The starting design is an antibody Fv whose heavy chain (HC) and light chain (LC) sit against helices and adjoining loops of a HEAT repeat domain-containing protein from Enterobacter.

Target: MEILMEHDVVTRLIELTRKSDNRIAVSAIYALGEGAPTTREVIARLLELTNKADPELAAASASALGRIFRRR

Starting design: VH: QVQLVQSGAEVKKPGSSVKVSCKASGGTSNYNLIIWVRQAPGQGLEWMGRILPVLGAANYAQKFQGRVTITADKSTTTAYMELSSLRSEDTAVYYCARDDLEPPDLSMADWGQGTLVTVSS VL: DIQMTQSPSTLSASVGDRVTITCRASQSISYDLAWYQQKPGKAPKLLIYKASSLQSGVPSRFSGSGSGTEFTLTISSLQPDDFATYYCQQAFQAPETFGQGTKLEIK

A model of the two together, with the target as the first chain:
Amino acid sequence: MEILMEHDVVTRLIELTRKSDNRIAVSAIYALGEGAPTTREVIARLLELTNKADPELAAASASALGRIFRRR
Amino acid sequence: QVQLVQSGAEVKKPGSSVKVSCKASGGTSNYNLIIWVRQAPGQGLEWMGRILPVLGAANYAQKFQGRVTITADKSTTTAYMELSSLRSEDTAVYYCARDDLEPPDLSMADWGQGTLVTVSS
Amino acid sequence: DIQMTQSPSTLSASVGDRVTITCRASQSISYDLAWYQQKPGKAPKLLIYKASSLQSGVPSRFSGSGSGTEFTLTISSLQPDDFATYYCQQAFQAPETFGQGTKLEIK
């Protein structure tokens, strides 16, 4: 069974992915992968993060995108 | 201006497979989704699946899981949809469409011309 | 899967009429809804995205409204070119399901 986040939670998590503290950003990225709806906004943000120079955020984002595509 | 050109119509026997191509011309980016939608004669639109070509990640409607494979070749800007174990109810026009994530707010704004697949027993 | 139900299935109207088509989602989809027009033998054409945003090149007589589970497409003054089949589609969660369609016919 898949439980999807409310829109305001998704918006907040996307904001948290912009924080300079990687612990916060990575946690938000993984949360999006676990329960975010598959909207264009979520996919676009995660894809943008895969293009970042920061390897930790890019790896987390690729994992979150993979999880979103597998949840079905 | 992006144009999606699909491969030509096909006639197939039950139990066989079909692979439809969808070539994007013009400019494409790493921020494109390619979506496959079909329409049986006289029926509505049915979402089949999509691919994010930059990562090769695809997902499918549960109805088609196990029978459909969507792939992409970035070097040729071409996506493919392969449907196996064909039945007569798979007779439909198959469309590809592009959802550009980069500047826009757009849903599926660019559509291929459609490919008629006829499955006759 | 999220089911999308359009009403009416068929609508008869005259040139100049104001026409409203309704789309209902089986669960909240926020405002992630698109409307398409399709004429026989042609691919669908995007009209409205994000419930209310008009696609470039689409006449301003088309408008969309709604959020959550209830959405409407309105044509303020029907033109001959508007006789077609209309589909809503949720863009909230894959599979991005379509409504069953509304055929708009000349009265």
């Amino acid at each position: 069974m898949e439980i999807l986040m409310e829109h305001d939670v998704v918006t907040r998590l996307i904001e948290l992915t912009r924080k300079s503290d990687n612990r916060i950003a990575v946690s938000a990225i993984y949360a999006l992968g676990e329960g975010a709806p598959t909207t264009r906004e979520v996919i676009a943000r995660l894809l943008e993060l895969t293009n970042k120079a920061d390897p930790e955020l890019a790896a987390a984002s690729a994992s979150a995108l993979g999880r979103i595509f597998r949840r079905r | 201006q992006v144009q999606l050109v699909q491969s030509g119509a096909e006639v197939k026997k039950p139990g066989s497979s079909v692979k439809v191509s969808c070539k994007a011309s013009g400019g494409t980016s790493n921020y494109n989704l390619i979506i496959w939608v079909r329409q049986a004669p006289g029926q509505g639109l049915e979402w089949m699946g999509r691919i994010l070509p930059v990562l090769g990640a695809a997902n499918y409607a549960q109805k088609f899981q196990g029978r459909v494979t969507i792939t992409a070749d970035k070097s040729t800007t071409t996506a493919y949809m392969e449907l196996s174990s064909l039945r007569s109810e798979d007779t439909a026009v198959y469309y590809c469409a592009r959802d550009d994530l980069e500047p826009p707010d757009l849903s599926m704004a660019d559509w291929g011309q459609g490919t008629l697949v006829t499955v006759s027993s | 899967d999220i089911q999308m139900t359009q009403s009416p299935s068929t609508l008869s109207a005259s040139v100049g009429d104001r026409v409203t088509i309704t789309c209902r989602a089986s669960q909240s989809i926020s405002y992630d809804l698109a409307w398409y027009q399709q004429k026989p033998g042609k691919a669908p054409k995007l009209l409205i995205y994000k419930a209310s945003s008009l696609q470039s090149g689409v006449p301003s007589r088309f408008s969309g409204s709604g959020s959550g589970t209830e959405f409407t497409l309105t044509i303020s003054s029907l033109q001959p070119d508007d006789f077609a089949t209309y589909y809503c589609q949720q863009a909230f969660q894959a599979p991005e399901t379509f409504g069953q369609g509304t055929k708009l016919e000349i009265k």

Numbering is sequential along each chain, and residues without an HC or LC tag belong to the target. The first two HC loops cover Leu47, Leu65 and Phe69, HC Asp99 pairs with Arg40, and the third LC loop grips Leu4, Pro37 and Thr38. Every binding outcome here is computed from the interface of a predicted structure, not measured. Each round edits the best design so far, called the parent sequence.

## Round 1

LC Gln93 touches Leu4 and hydrogen-bonds to the Thr38 backbone. What does asparagine in its place do?

It is expected to enhance affinity and is carried forward. LC Asn93 keeps both interactions, touches Pro37 and adds a hydrogen bond to Thr38, suggesting that the shorter amide fits this loop better.

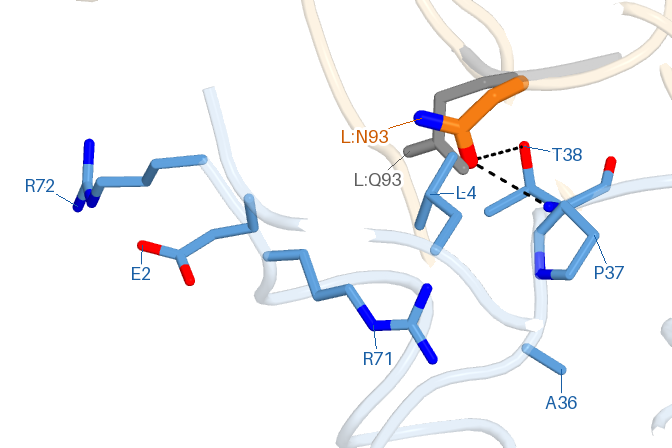
Asparagine (orange) in place of LC Gln93 (gray), with target residues including Leu4, Pro37 and Thr38 in blue. Only one of the repeated predictions is pictured each time, with dashes for its possible hydrogen bonds; only those that persist from model to model count as bonds in the text.

## Round 2

What about leucine in place of HC Asn59, which rests against Phe69?

The predicted effect is strongly negative. No reliable pose emerges to explain why a hydrophobic residue fares badly beside this ring.

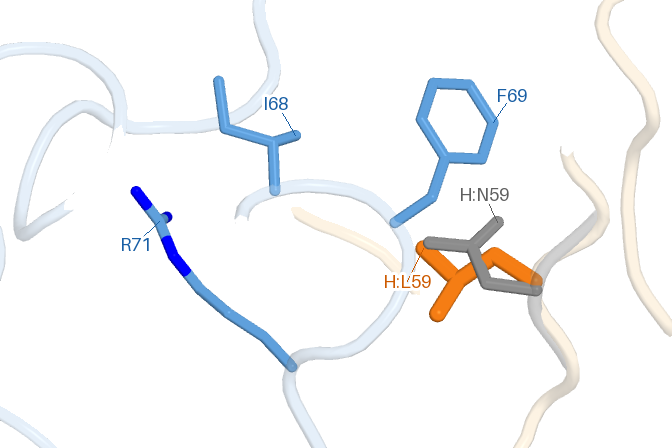
Leucine in place of HC Asn59, overlaid on the parent pose near Ile68, Phe69 and Arg71.

## Round 3

HC Pro104 lies against Arg40, Glu41 and Ala44, while LC Asp32 grazes Thr39. What follows from arginine and asparagine, respectively, in their place?

The pair is expected to reduce affinity. HC Arg104 finds no lasting partner, LC Asn32 still grazes Thr39, and HC Val54 leaves Leu47. Lost proline packing or repulsion from Arg40 may contribute.

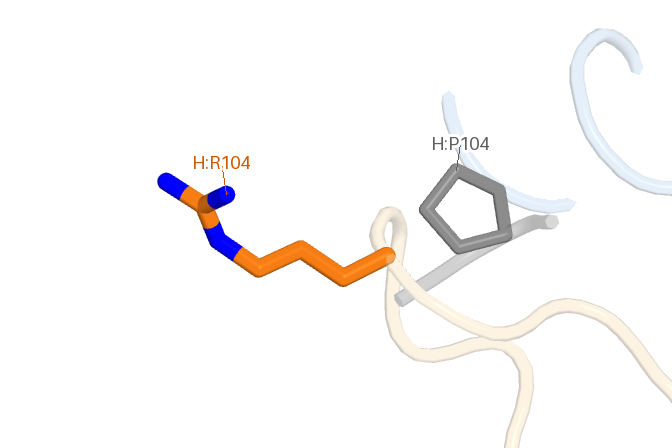
Arginine in place of HC Pro104, with the parent overlaid on the new pose.

## Round 4

How does asparagine fare in place of LC Glu96, a salt-bridge partner of Arg40?

Predicted affinity falls sharply. LC Asn96 makes no stable target contact, probably because a neutral amide cannot replace the charge pairing.

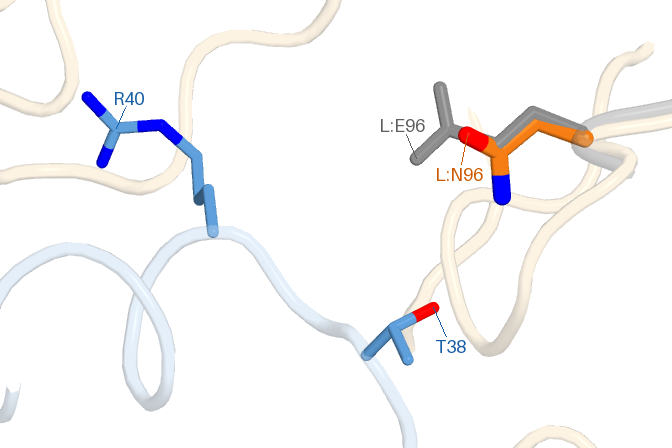
Asparagine in place of LC Glu96, near Thr38 and Arg40.

## Round 5

HC Arg50 hydrogen-bonds to Thr38 but sits near the like charge of Arg40. What does tyrosine in its place do?

It is expected to reduce affinity greatly, and the pose becomes uncertain. Arginine's hydrogen bond may outweigh any repulsion.

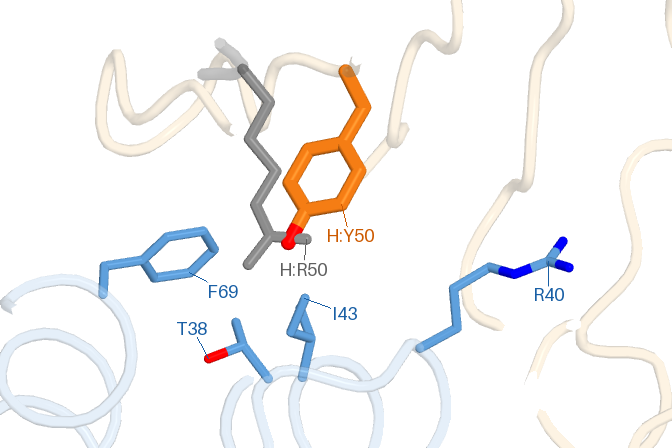
Tyrosine in place of HC Arg50, near Thr38, Arg40, Ile43 and Phe69.

## Round 6

What happens with tryptophan in place of HC Asn59, the neighbour of Phe69?

A large negative effect is predicted, without a dependable pose. Taken with leucine's result, this suggests a need for something small and polar.

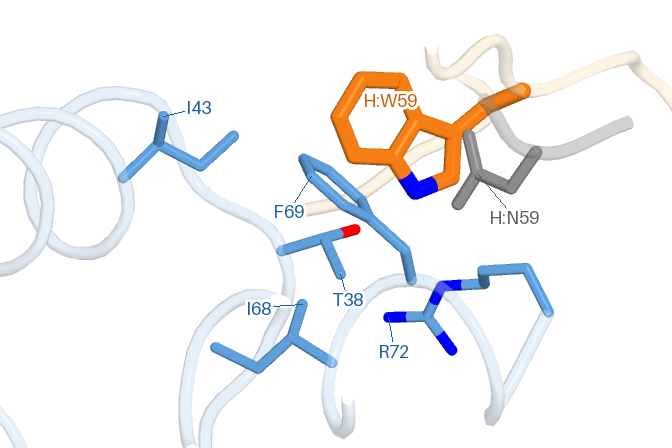
Tryptophan in place of HC Asn59, near Thr38, Ile68 and Phe69.

## Round 7

HC Tyr31 contacts Leu47, Glu48 and Asn51, LC Gln27 brushes Met1 and Leu4, LC Asp32 grazes Thr39, and LC Asn93 bonds to Thr38. What if valine, tyrosine, glycine and serine take their respective places?

Together they are expected to reduce affinity severely. The pose is unresolved, and no single edit can be blamed.

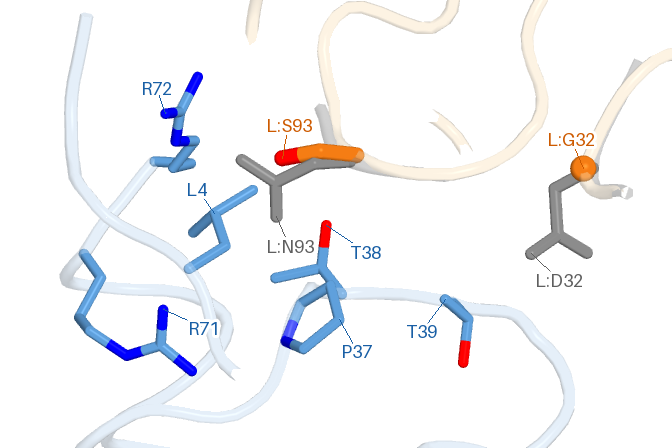
Serine in place of LC Asn93 and glycine in place of LC Asp32, near Leu4, Pro37, Thr38 and Thr39.

## Round 8

What comes of tyrosine in place of HC Leu106, whose backbone bonds to Arg40?

Predicted affinity hardly moves, so the parent sequence stays. Tyrosine lies against Arg40, Glu41 and Ala44, perhaps just offsetting the lost hydrogen bond.

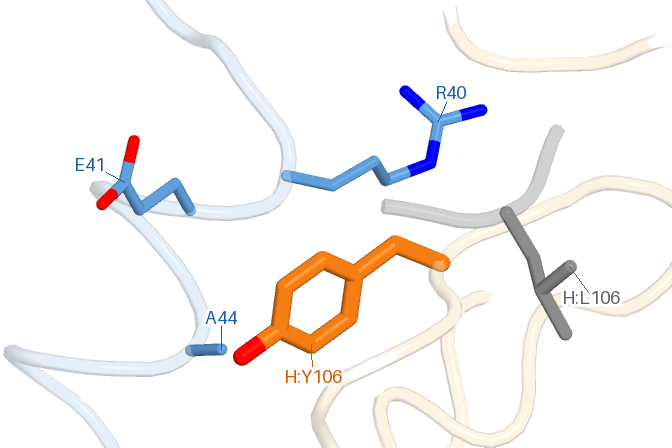
Tyrosine in place of HC Leu106, near Arg40, Glu41 and Ala44.

## Round 9

HC Tyr31 hydrogen-bonds to Asn51, and LC Asn93 to Thr38. How do histidine and glycine fare in their respective places?

The predicted effect is heavily negative. Histidine retains only Leu47, and glycine merely skims Thr38. Lost hydrogen bonds and packing at either site could be responsible.

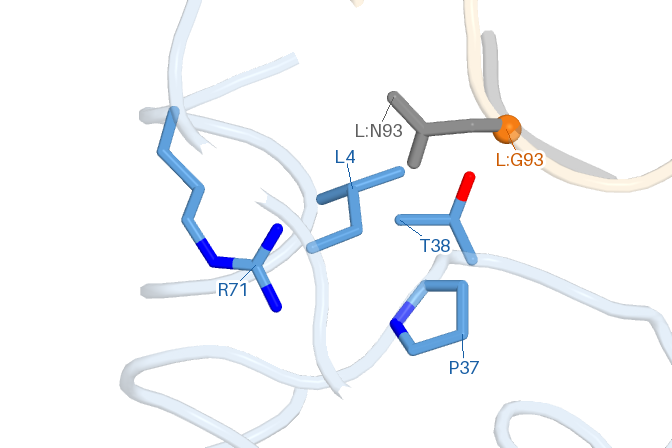
Glycine in place of LC Asn93, near Leu4, Pro37 and Thr38.

## Round 10

Consider histidine in place of HC Tyr31 (on Leu47), leucine in place of HC Ala58 (grazing Phe69), and tryptophan and tyrosine in place of HC Arg50 and LC Asn93 (both bonded to Thr38). What results?

Affinity is expected to drop steeply. No trustworthy pose forms, possibly because bulky rings replace polar partners of Thr38, though the edits are not separated.

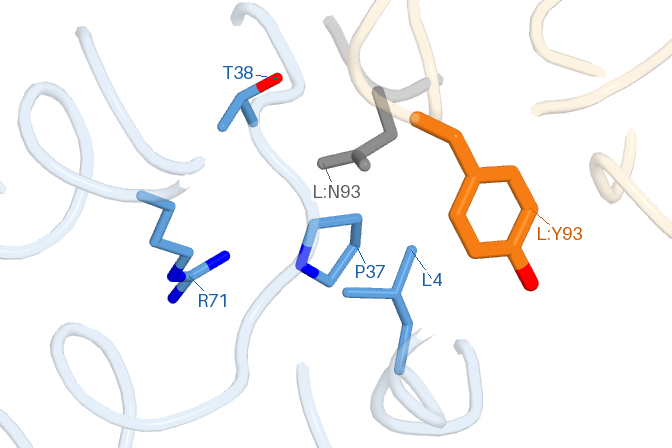
Tyrosine in place of LC Asn93, overlaid on the parent pose near Leu4, Pro37 and Thr38.

## Round 11

What about asparagine in place of HC Tyr31, which contacts Leu47, Glu48 and Asn51, plus leucine in place of HC Ala57, which touches Phe69?

The predicted effect is positive, and both edits enter the parent sequence. HC Asn31 keeps only Leu47, HC Leu57 spans Leu65 and Phe69, and HC Leu55 shifts from Leu65 to Leu47. Fuller coverage of this hydrophobic patch may explain the gain.

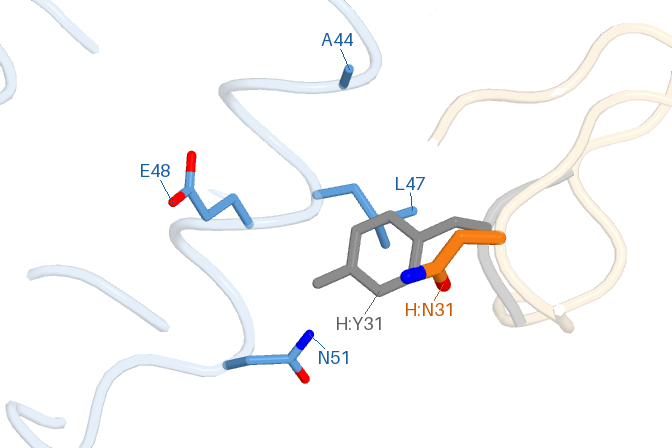
Asparagine in place of HC Tyr31, near Leu47, Glu48 and Asn51.

## Round 12

What does tyrosine do back in place of HC Asn31, which touches Leu47?

The predicted effect is neutral, leaving the parent sequence unchanged. The Asn51 hydrogen bond returns, and LC Lys50 pairs with Glu41. Since either residue serves here, HC Leu57 likely drove the previous gain.

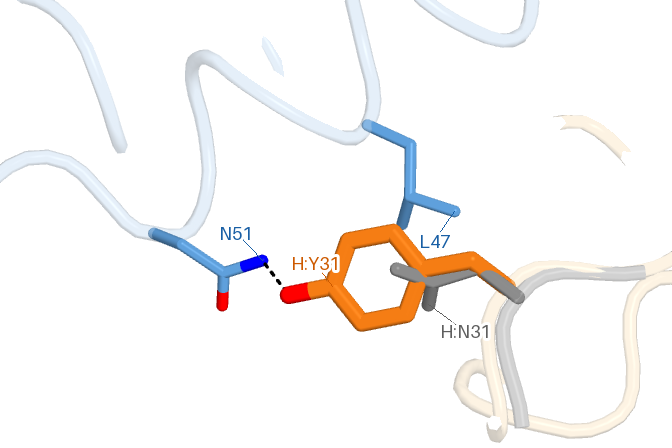
Tyrosine in place of HC Asn31, near Leu47 and Asn51.

## Round 13

HC Leu55 contacts Leu47, HC Ala58 grazes Phe69, HC Leu106 now only brushes Arg40, and LC Glu96 pairs with Arg40. What if arginine, arginine, serine and lysine take their respective places?

This set is expected to reduce affinity drastically and yields no credible pose. Reversing the charge facing Arg40 is one plausible cause among several.

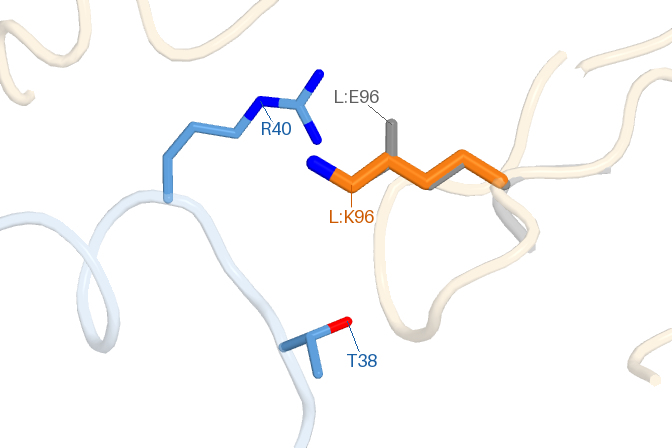
Lysine in place of LC Glu96, overlaid on the parent pose near Thr38 and Arg40.

## Round 14

What follows from serine in place of HC Leu106, which brushes Arg40, and tyrosine in place of LC Phe92, which contacts Leu4, Pro37 and Thr38?

Little change in affinity is expected, and neither edit is kept. Serine still brushes Arg40, while tyrosine adds hydrogen bonds to the backbones of Met5, His7 and Thr39. These may only repay the cost of displacing water.

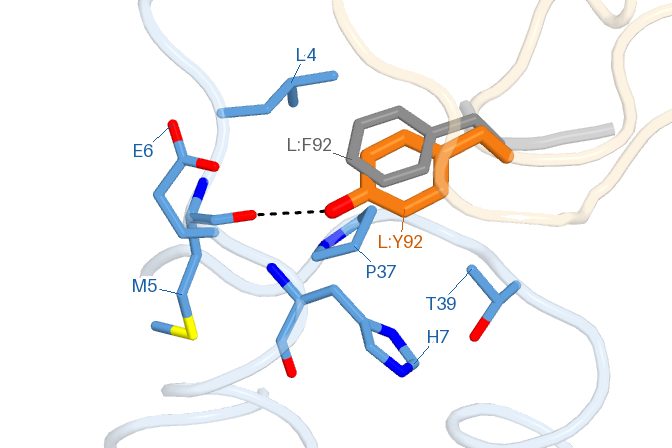
Tyrosine in place of LC Phe92, near Leu4, Met5, His7, Pro37 and Thr39.

## Round 15

HC Leu52 bridges Leu47 and Phe69, HC Ala58 grazes Phe69, LC Ala91 skims Thr39 and Arg40, and the LC Ala94 backbone bonds to Thr38. How do tryptophan, isoleucine, proline and tyrosine fare in their respective places?

Their predicted effect is strongly negative, with no settled pose. Crowding or a distorted loop is possible, but the cause remains open.

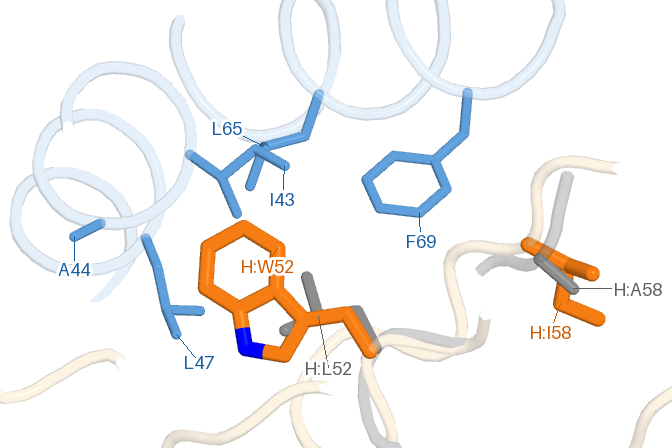
Tryptophan in place of HC Leu52 and isoleucine in place of HC Ala58, overlaid on the parent pose near Leu47, Leu65 and Phe69.

## Round 16

HC Asn31 touches Leu47, HC Pro103 lacks a steady partner, HC Leu106 brushes Arg40, and LC Asp32 grazes Thr39. What if tyrosine, glutamine, serine and tyrosine take their respective places?

The combination is expected to enhance affinity and is kept. LC Tyr32 lies against His7, Thr39 and Glu41, hydrogen-bonding to the last, and HC Tyr31 regains Asn51. Arg40 bonds to the backbones of HC Asp100, HC Gln103, HC Pro104 and HC Ser106, although the proline loses some packing. This polar cradle and the removal of an acid near Glu41 may both help, but neither is isolated.

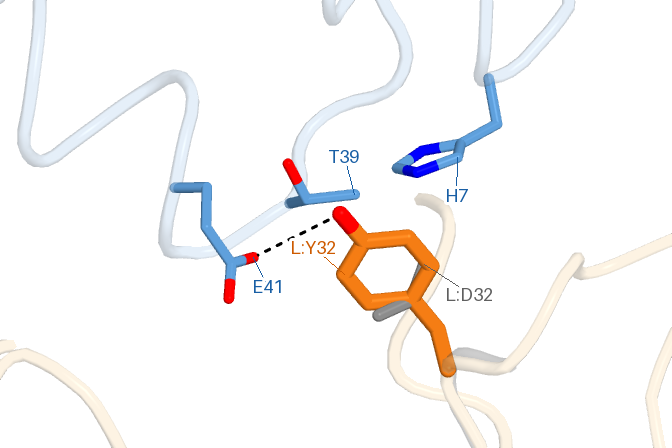
Tyrosine in place of LC Asp32, near His7, Thr39 and Glu41.

## What the predictions favor

Round 16 gives the best design, with predicted affinity far above the start: VH: QVQLVQSGAEVKKPGSSVKVSCKASGGTSNYNLIIWVRQAPGQGLEWMGRILPVLGLANYAQKFQGRVTITADKSTTTAYMELSSLRSEDTAVYYCARDDLEQPDSSMADWGQGTLVTVSS VL: DIQMTQSPSTLSASVGDRVTITCRASQSISYYLAWYQQKPGKAPKLLIYKASSLQSGVPSRFSGSGSGTEFTLTISSLQPDDFATYYCQQAFNAPETFGQGTKLEIK

It carries HC Leu57, HC Gln103, HC Ser106, LC Tyr32 and LC Asn93, with HC Tyr31 restored.

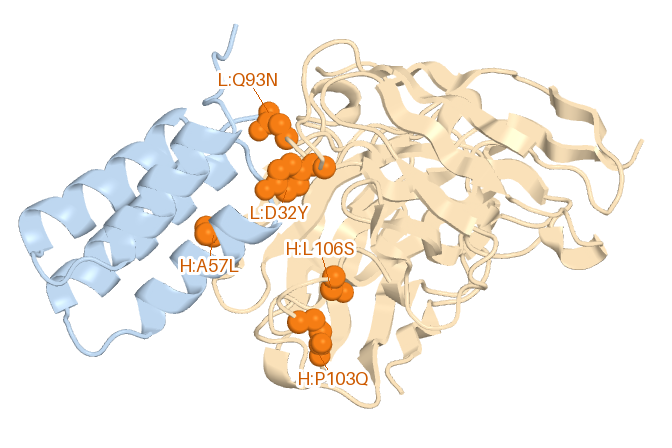
The final complex, with the target pale blue, the binder pale orange and side chains that differ from the start as orange spheres.

The predictions favor aliphatic side chains at HC positions 52, 54, 55 and 57 over Leu47, Leu65 and Phe69. Around Arg40 they favor acids, HC Asp99 and LC Glu96, alongside backbone hydrogen bonds. Thr38 is best served by the polar HC Arg50 and LC Asn93, with aromatic rings at LC 32 and LC 92 covering the nearby surface. HC 31 and HC 106 tolerate some variety.

They disfavor removing the charge of LC Glu96, putting an aromatic ring in place of HC Arg50, and putting a larger hydrophobic residue in place of HC Asn59. Extra contacts alone do not guarantee higher predicted affinity.